# Mutating an antibody against the RNA chaperone Hfq

Hfq is a bacterial RNA chaperone that helps small regulatory RNAs pair with their messenger RNA targets. The site of interest covers several of its β-strands and the neighbouring loops, and the binder is an antibody Fv, made of the heavy-chain and light-chain variable domains.

Target sequence: MVKTKINIQDQYLNNVRREKAQVSVRLVSGVDLEGSLKAFDNFCVVLKSGDTYHLLYKHAIESVRPFTPLKKFEAIYENF

Starting antibody: VH: QVQLQESGPGLVAPSQSLSITCTVSGFSIRYKSANWVRQPPGKGLEWLGMILTNGDTAYNSALKSRLSISKDNSKSQVFLKMNSLHTDDTARYYCARFLWSRGAYWGQGTTLTVSS VL: DIVLTQSPASLSASVGETVTITCRASGNIYGELAWYQQKQGKSPQLLVYYASNLDDGVPSRFSGSGSGTQYSLKINSLQPDDFGSYYCQHYYYPPWTFGGGTKLEIK

Backbone model:
């Protein structure tokens, strides 16, 4: 395994997906979306909200807030 | 524009079950979670539970053995069921839409009286 | 479960006074706290979310503050329309809970 520079964004989003966490996503516009993270890349996040898959551009996202703790993520990063 | 309207039986005997329906408009429960809260006469507010967009639920710890929350997205309805009713369950029951970056928007509530 | 301890349980004050209601959480809720006002016979109405943000249409004489486990709602220059009950509520991780309420009466 090649260890690269820590990318907190990728680590966080991967744990949201891996733990299948339901999240609230706040957009910079003030809009709240609720759903599950299905995919992401360098520029975008795909959020399933209800029956709809939203392609969200990362620059439009203010925060991603899971409804329950990300236990595996917190265990990895509690010693920041 | 956003409306939540609760409807229920009004009067129920002890030991029986409660079923209350919340009908929503102006938003979709496909995309937003819903909550239930109650208030006994002259007393404070008590959170009962929530249902997330995917159907996952969370409940008040003291009441969870008696509670069930479900929904029907196509009818825009959220359901509260409570078993083994006591007179202490007499209260006004509210449903609410909660936005995480903001607080709750409440229905007008429906009164349940548990009495012989 | 996080318990919210709200004080005082009741409060009497005159028009024009400034009052403060406190809400103490049994664990850190990271500012995920709302304040509601409830008039007799009515549904609760949101006043403050995220500890300090006023909801639309709420007069600026209301203010929320706090962090960690300690939160407060302040009402400056109390008006007759402000009497009623006030509740704090956390919305950190479920289960969610309300404070016990504060009944505000005008002298």
């Amino acid at each position: 395994m090649v260890k690269t520079k820590i990318n907190i964004q990728d680590q966080y989003l991967n744990n949201v997906r891996r733990e299948k966490a339901q999240v609230s996503v706040r957009l910079v516009s003030g809009v709240d979306l609720e759903g599950s993270l299905k995919a992401f890349d360098n520029f975008c996040v795909v959020l399933k909200s209800g029956d709809t898959y939203h392609l969200l551009y990362k620059h439009a996202i203010e925060s991603v807030r899971p409804f329950t703790p990300l236990k595996k993520f917190e265990a990895i990063y509690e010693n920041f | 524009q956003v409306q939540l309207q609760e409807s229920g039986p009004g009067l129920v005997a002890p030991s029986q079950s409660l079923s209350i329906t919340c009908t929503v408009s102006g938003f979709s429960i496909r995309y937003k979670s819903a909550n239930w809260v109650r208030q006994p006469p002259g007393k404070g507010l008590e959170w009962l539970g929530m249902i997330l967009t995917n159907g996952d639920t969370a409940y008040n710890s003291a009441l969870k053995s008696r509670l069930s929350i479900s929904k029907d997205n196509s009818k825009s309805q959220v359901f509260l069921k409570m078993n083994s009713l006591h007179t202490d369950d007499t209260a006004r029951y509210y449903c609410a839409r909660f936005l995480w970056s903001r607080g709750a928007y409440w229905g007008q509530g429906t009164t349940l009286t548990v009495s012989s | 479960d996080i318990v919210l301890t709200q004080s005082p349980a009741s409060l009497s004050a005159s028009v024009g006074e400034t009052v403060t209601i406190t809400c103490r959480a049994s664990g850190n809720i990271y500012g995920e706290l709302a304040w509601y006002q409830q008039k007799q016979g009515k549904s609760p109405q949101l006043l403050v979310y995220y500890a300090s943000n006023l909801d639309d249409g709420v007069p600026s004489r209301f203010s929320g503050s706090g962090s960690g486990t300690q939160y407060s709602l302040k009402i400056n220059s109390l008006q007759p329309d402000d009497f009623g009950s006030y509740y704090c509520q956390h919305y950190y991780y479920p289960p969610w809970t309300f404070g016990g309420g504060t009944k505000l009466e005008i002298k």

Residues are numbered sequentially along each chain, not by an antibody numbering scheme. Every structure and binding effect here is a computational prediction, with no laboratory measurement behind it.

The heavy chain faces a stretch of Hfq that includes Gln22, Asp32 and Glu34, while the light chain lies along Hfq's Arg65 to Pro69. Each candidate mutates the best design so far, the incumbent, and is judged against it.

## Light-chain Pro94Leu

In the starting antibody, light-chain Pro94 in CDR-L3 only grazes Hfq's Phe67. The binder bearing Pro94Leu is predicted to stick to the target better than the starting design, and becomes the incumbent.

Leucine packs against the target's Phe67 and Thr68 and forms a backbone-to-backbone hydrogen bond with Phe67. Proline has no amide hydrogen and restricts the backbone, so replacing it plausibly allows that bond, while leucine supplies a nonpolar surface suited to the phenyl ring.

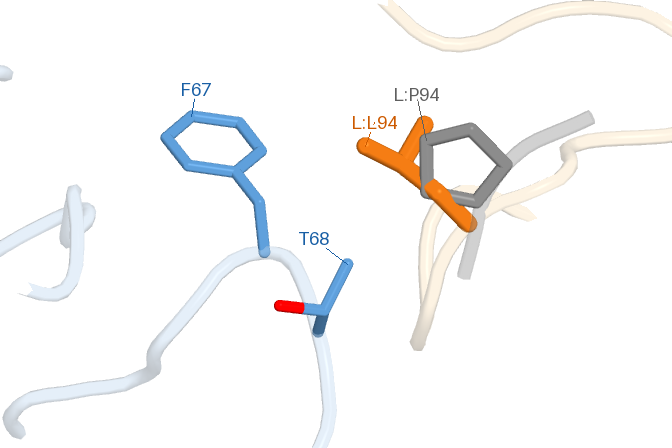
Light-chain Pro94Leu beside Hfq's Phe67 and Thr68, with the old side chain in gray, the new one in orange and target residues in blue. Each close-up shows one of several predicted models, with close polar atoms joined by dashes; the text follows the consensus of the predictions, so the two can differ.

## Heavy-chain Arg30Ser and Leu52Phe

Heavy-chain Arg30 in CDR-H1 forms a salt bridge with Hfq's Asp51, and Leu52 in CDR-H2 rests against the target's Gln22 and Phe67. By the model's reckoning, the variant with Arg30Ser and Leu52Phe is a stronger binder than the incumbent, so both mutations carry forward.

Serine gives up the salt bridge and only brushes the target's Ser49 and Gly50. Phenylalanine keeps leucine's partners, and heavy-chain Thr53 gains a hydrogen bond to the backbone of Hfq's Gly50. The broad ring may fit better, or the short serine may let the loops settle closer; the pair does not separate these possibilities.

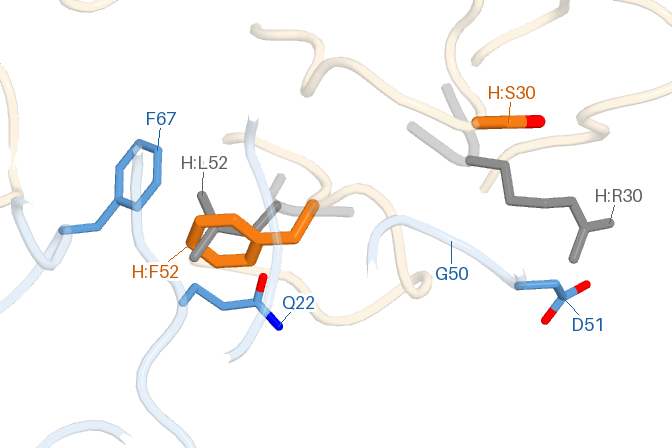
Heavy-chain Arg30Ser and Leu52Phe with Hfq's Gln22, Gly50, Asp51 and Phe67.

## Light-chain Leu94Lys and Trp96Phe

Both of these CDR-L3 residues lie against Hfq's Phe67, with Leu94 also making its backbone bond and touching the target's Thr68. In the prediction, the binder bearing Leu94Lys and Trp96Phe underperforms the incumbent by a wide margin.

No reliable bound structure emerges, so there are no new contacts to read. A charge beside the target's phenyl ring could be costly, as could shrinking the tryptophan that covers it.

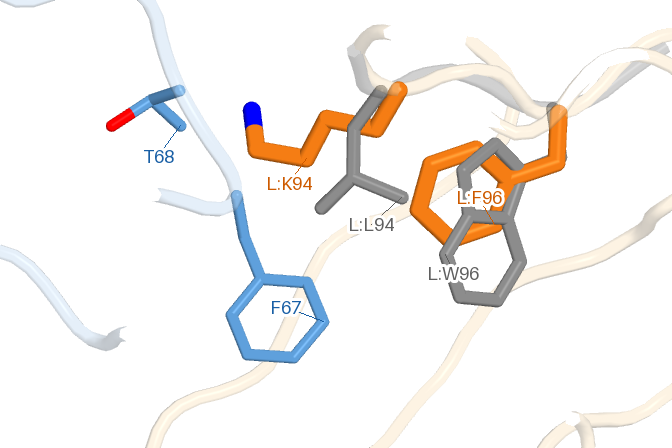
Light-chain Leu94Lys and Trp96Phe with Hfq's Phe67 and Thr68.

## Heavy-chain Thr53Val and light-chain Glu32Ala

Heavy-chain Thr53 touches Hfq's Glu34 and hydrogen-bonds to the backbone of Gly50. Light-chain Glu32, in CDR-L1, forms a salt bridge with the target's Arg65. Against the incumbent, Thr53Val with Glu32Ala loses on predicted binding.

Valine sits against the target's Glu34 and Ser49, but it has a methyl where threonine has a hydroxyl, and the hydrogen bond disappears. Alanine makes no lasting contact. Each mutation removes a polar interaction, and either loss could be responsible.

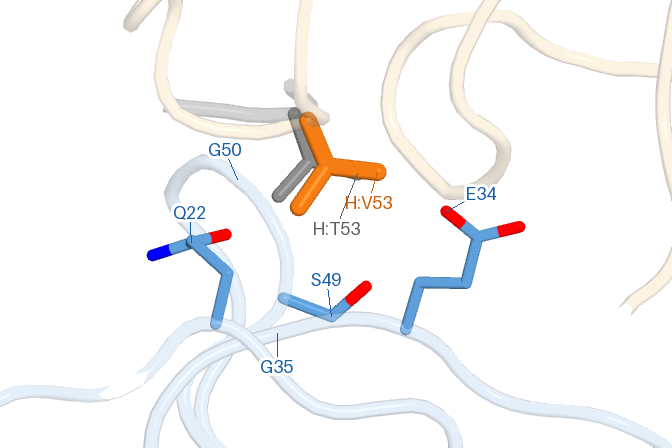
Heavy-chain Thr53Val among Hfq's Gln22, Glu34, Gly35, Ser49 and Gly50.

## Heavy-chain Asp56Thr and Leu99Tyr

Heavy-chain Asp56 in CDR-H2 is only just within reach of Hfq's Gln22, and Leu99 in CDR-H3 skims the target's Asp32. The binder bearing Asp56Thr and Leu99Tyr is expected to hold the target less well than the incumbent.

Both replacements stay on the fringe. Elsewhere, heavy-chain Asn54 loses a hydrogen bond to Hfq's Gln22, and heavy-chain Trp100 loses contact with Hfq's Ser63. The cost may be indirect, through loop shape.

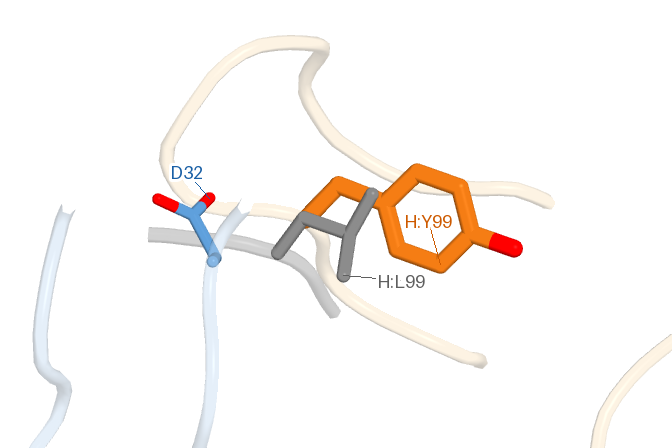
Heavy-chain Leu99Tyr near Hfq's Asp32.

## Heavy-chain Ser30Gly and Asp56Ala

Heavy-chain Ser30 lightly touches Hfq's Ser49 and Gly50, and Asp56 remains at the edge of the target's Gln22. The model reckons the variant with Ser30Gly and Asp56Ala a weaker binder than the incumbent.

Glycine gains a backbone hydrogen bond with the target's Gly50, and alanine stays peripheral, so the contacts do not explain the decline. Added flexibility from glycine is one possibility. Another is that Asp56, replaced in this candidate and the previous one, helps support its loop.

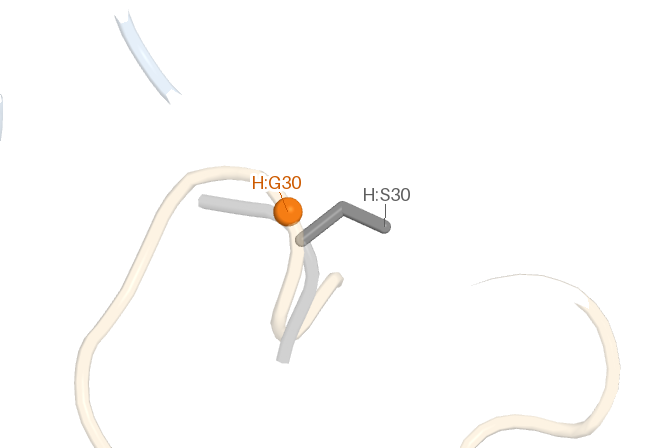
Heavy-chain Ser30Gly, with no target residue close enough to be drawn.

## Heavy-chain Ser101Asp

Heavy-chain Ser101 in CDR-H3 hydrogen-bonds to Hfq's Asp32 through both its side chain and its backbone. The binder bearing Ser101Asp is computed to underperform the incumbent.

Aspartate lies against the target's Arg26, but the bonds to Asp32 are gone and the negative charges now sit close together. Exchanging a hydrogen-bond donor for a repelling carboxylate probably explains the loss, even with an arginine nearby.

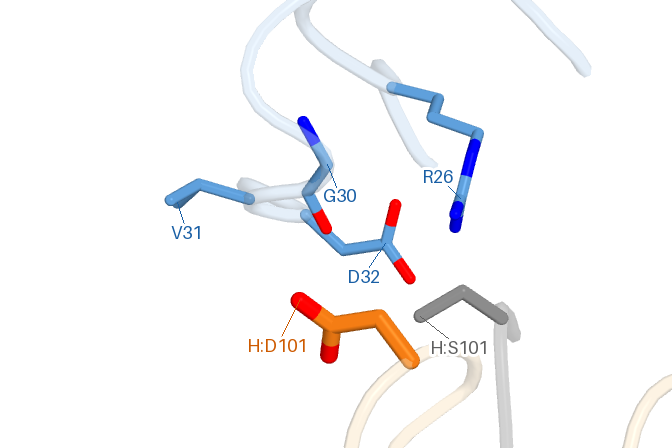
Heavy-chain Ser101Asp with Hfq's Arg26, Gly30, Val31 and Asp32.

## Heavy-chain Tyr31Phe and Thr53Ser

Heavy-chain Tyr31 in CDR-H1 covers Hfq's Ser49 and Thr52 and hydrogen-bonds to the latter. Heavy-chain Thr53 touches the target's Glu34 and bonds to Gly50. Set against the incumbent, Tyr31Phe with Thr53Ser is predicted to bind less well.

Phenylalanine retains the packing and gains a backbone bond to the target's Ser49, but lacks the hydroxyl that reached Thr52. Serine keeps the bond to Hfq's Gly50 and loses the contact with Glu34. Together with the valine result, this suggests that threonine's hydroxyl and methyl may both be useful, though neither is tested alone.

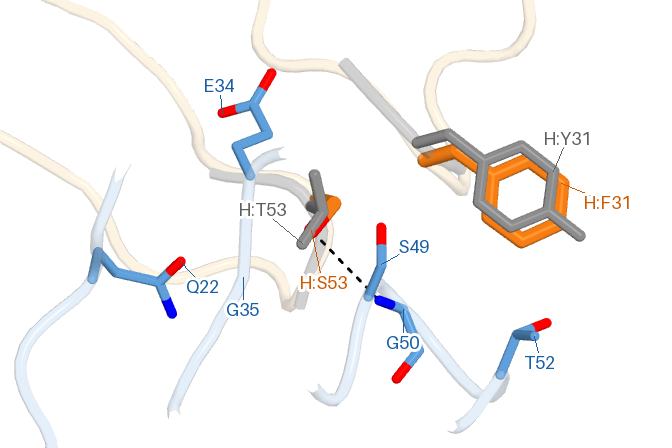
Heavy-chain Tyr31Phe and Thr53Ser with Hfq's Gln22, Glu34, Gly35, Ser49, Gly50 and Thr52.

## Heavy-chain Trp100Asp

Heavy-chain Trp100 in CDR-H3 spreads across Hfq's Ser24, Arg26, Ser63 and Arg65. The binder bearing Trp100Asp is predicted to stick about as well as the incumbent, which keeps its place.

Aspartate makes only a glancing contact with the target's Asp32, while light-chain Tyr92 comes to rest against Hfq's Arg65. Since so much packing can go with little effect, the tryptophan probably contributes less than its footprint suggests.

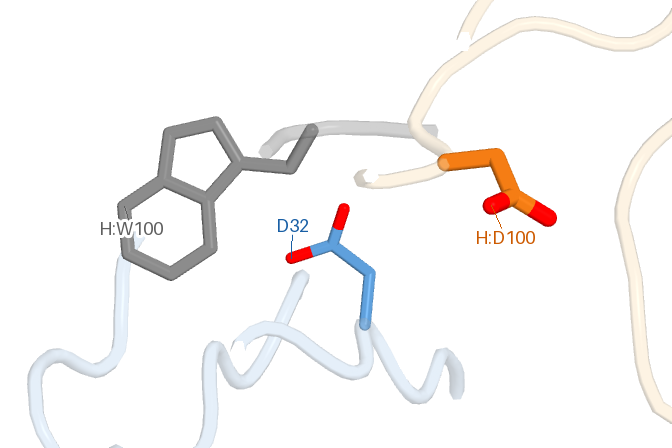
Heavy-chain Trp100Asp near Hfq's Asp32, with the old binder overlaid on the new pose.

## Heavy-chain Phe52Ala and Asn54Glu

In CDR-H2, heavy-chain Phe52 packs against Hfq's Gln22 and Phe67, and Asn54 hydrogen-bonds to the same glutamine. By the model's reckoning, the variant with Phe52Ala and Asn54Glu binds more weakly than the incumbent.

Glutamate bonds to the target's Gln22 and Ser36 and forms a salt bridge with Lys48. Alanine, however, no longer reaches Hfq's Phe67, and light-chain Trp96 also loses touch with that ring. The lost aromatic packing may outweigh the polar gains, which must compete with water.

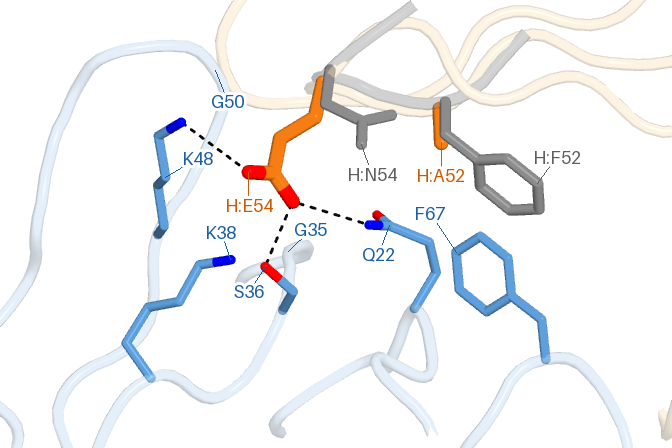
Heavy-chain Phe52Ala and Asn54Glu with Hfq's Gln22, Ser36, Lys48, Phe67 and nearby residues.

## Heavy-chain Thr53Trp and Asp56Tyr

Heavy-chain Thr53 sits between Hfq's Glu34 and Gly50, while Asp56 hardly meets the target's Gln22. The binder bearing Thr53Trp and Asp56Tyr falls far below the incumbent in the prediction.

The model cannot place this antibody on Hfq with confidence. Tryptophan may be too large for the space threonine occupies, although the tyrosine could also disturb the loop.

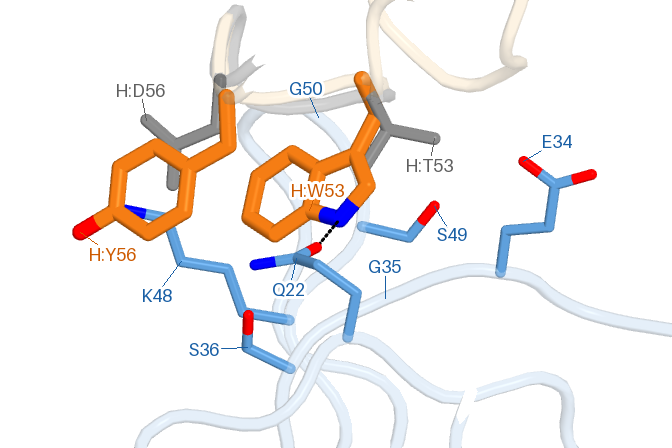
Heavy-chain Thr53Trp and Asp56Tyr with Hfq's Gln22, Glu34, Lys48, Gly50 and their neighbours.

## Heavy-chain Ser33Asp and light-chain Leu94Phe

Heavy-chain Ser33 in CDR-H1 hydrogen-bonds to Hfq's Glu34 through side chain and backbone, and light-chain Leu94 holds the target's Phe67 and Thr68. Against the incumbent, Ser33Asp with Leu94Phe is expected to lose heavily on binding.

The bound arrangement is too uncertain to interpret. Aspartate would face another acid, and phenylalanine would bring a rigid ring into leucine's space, so either could be disruptive.

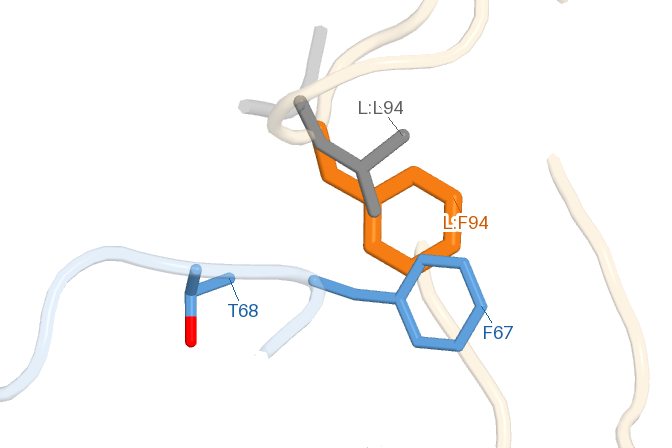
Light-chain Leu94Phe with Hfq's Phe67 and Thr68.

## Light-chain Leu94Tyr

Here light-chain Leu94, with its packing on Hfq's Phe67 and Thr68 and its backbone bond, changes alone. The binder bearing Leu94Tyr is predicted to stick far worse than the incumbent.

No dependable pose is found. A single change at this position is therefore enough to upset the modelled complex, perhaps because an aromatic ring cannot fit where leucine does.

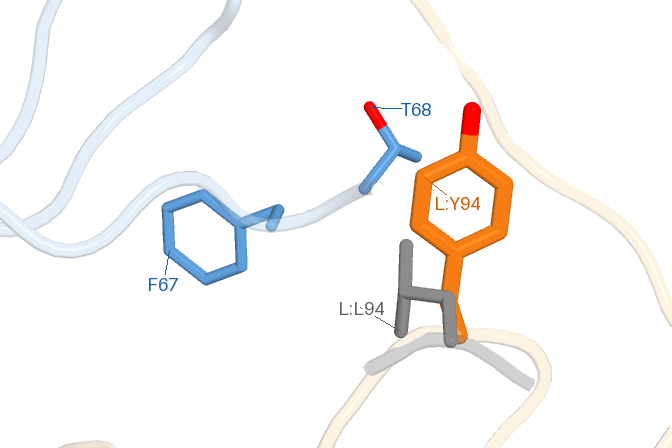
Light-chain Leu94Tyr with Hfq's Phe67 and Thr68.

## Light-chain Tyr93Lys and Leu94Val

Light-chain Tyr93 lies along Hfq's Pro66, Thr68 and Pro69, next to Leu94 and its hold on the target's Phe67 and Thr68. The model rates the variant with Tyr93Lys and Leu94Val a much weaker binder than the incumbent.

Lysine keeps the target's Thr68 and Pro69 but loses Pro66. Valine only brushes Hfq's Phe67 and Thr68, and the backbone bond vanishes. Shorter and branched nearer the backbone, valine may be unable to take leucine's position, though losing tyrosine's flat face could matter too.

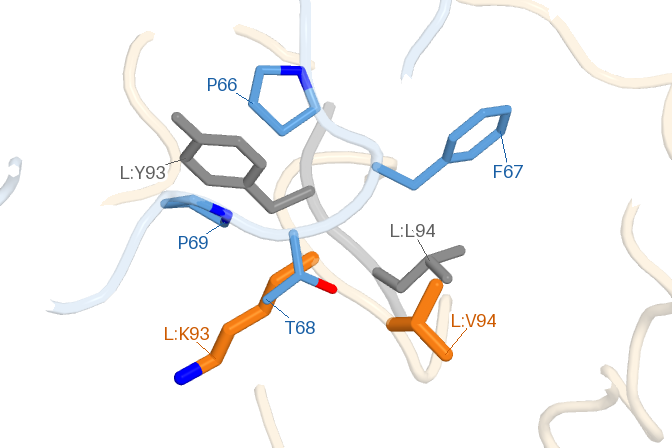
Light-chain Tyr93Lys and Leu94Val along Hfq's Pro66, Phe67, Thr68 and Pro69.

## Heavy-chain Trp100Arg and light-chain Glu32Tyr

Heavy-chain Trp100 covers Hfq's Ser24, Arg26, Ser63 and Arg65, and light-chain Glu32 makes its salt bridge to that same Arg65. The binder bearing Trp100Arg and Glu32Tyr is predicted to outperform the incumbent, and replaces it.

The new arginine packs against the target's Ser24, Arg65 and Phe67, bonds through its own backbone to Arg65, and hydrogen-bonds to the backbone of Pro66. Tyrosine both packs against and hydrogen-bonds to Hfq's Arg65. These interactions apparently outweigh the lost salt bridge and the closeness of the positive charges, but neither mutation can be credited alone.

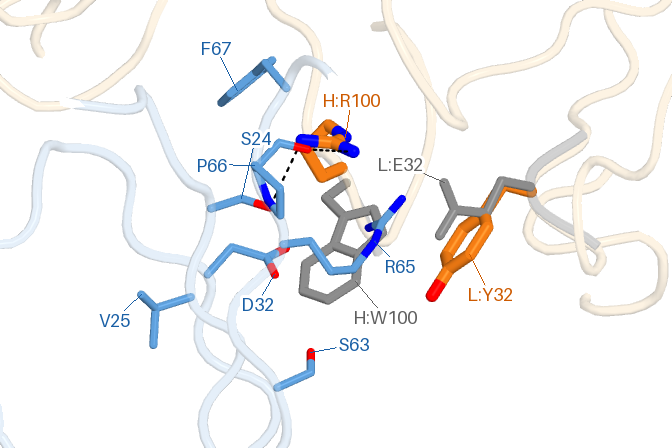
Heavy-chain Trp100Arg and light-chain Glu32Tyr with Hfq's Ser24, Arg65, Pro66, Phe67 and nearby residues.

## The resulting antibody

The best design overall carries heavy-chain Arg30Ser, Leu52Phe and Trp100Arg, with light-chain Glu32Tyr and Pro94Leu. It is predicted to bind far better than the starting antibody, and its interface is modelled with confidence.

Final antibody: VH: QVQLQESGPGLVAPSQSLSITCTVSGFSISYKSANWVRQPPGKGLEWLGMIFTNGDTAYNSALKSRLSISKDNSKSQVFLKMNSLHTDDTARYYCARFLRSRGAYWGQGTTLTVSS VL: DIVLTQSPASLSASVGETVTITCRASGNIYGYLAWYQQKQGKSPQLLVYYASNLDDGVPSRFSGSGSGTQYSLKINSLQPDDFGSYYCQHYYYLPWTFGGGTKLEIK

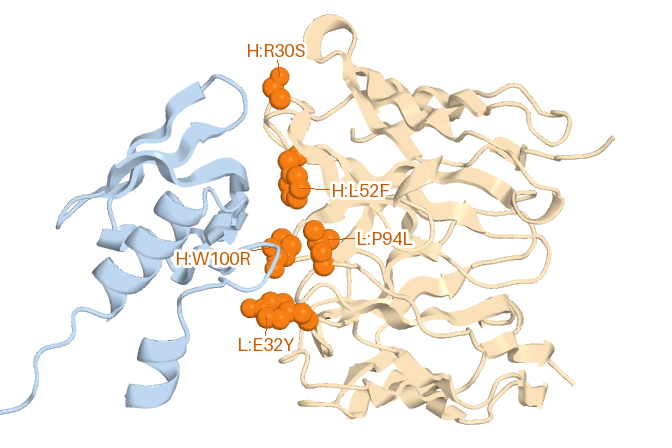
The whole final complex, with Hfq in pale blue, the antibody in pale orange and the side chains that differ from the start as orange spheres.

## What Hfq wants from a binder

The predictions favor nonpolar cover around Hfq's Phe67, supplied by heavy-chain Met50 and Phe52 and light-chain Tyr93, Leu94 and Trp96. Light-chain position 94 appears especially selective. In the modelled complexes, leucine beats proline, tyrosine alone does far worse, and so do the paired mutations containing lysine, phenylalanine or valine.

Facing the target's Asp32 and Glu34, the predictions favor small, neutral hydrogen-bond donors, namely heavy-chain Ser101 and Ser33. Around Hfq's Ser49 to Thr52, the preferred design keeps the hydroxyl-bearing heavy-chain Tyr31 and Thr53, with Asn54 bonding to the target's Gln22. At Hfq's Arg65, heavy-chain Arg100 and light-chain Tyr32 are favored as a pair, combining packing with hydrogen bonds.

The predictions argue against placing acids opposite the target's acids, thinning the cover on its Phe67, or adding bulky rings at light-chain position 94 and probably heavy-chain position 53. Even peripheral heavy-chain Asp56 deserves caution, since every pair that replaces it is predicted to fare worse. Salt bridges are a poor guide here: the favored design gives up those to Hfq's Asp51 and Arg65, relying instead on close fit and well-placed hydrogen bonds.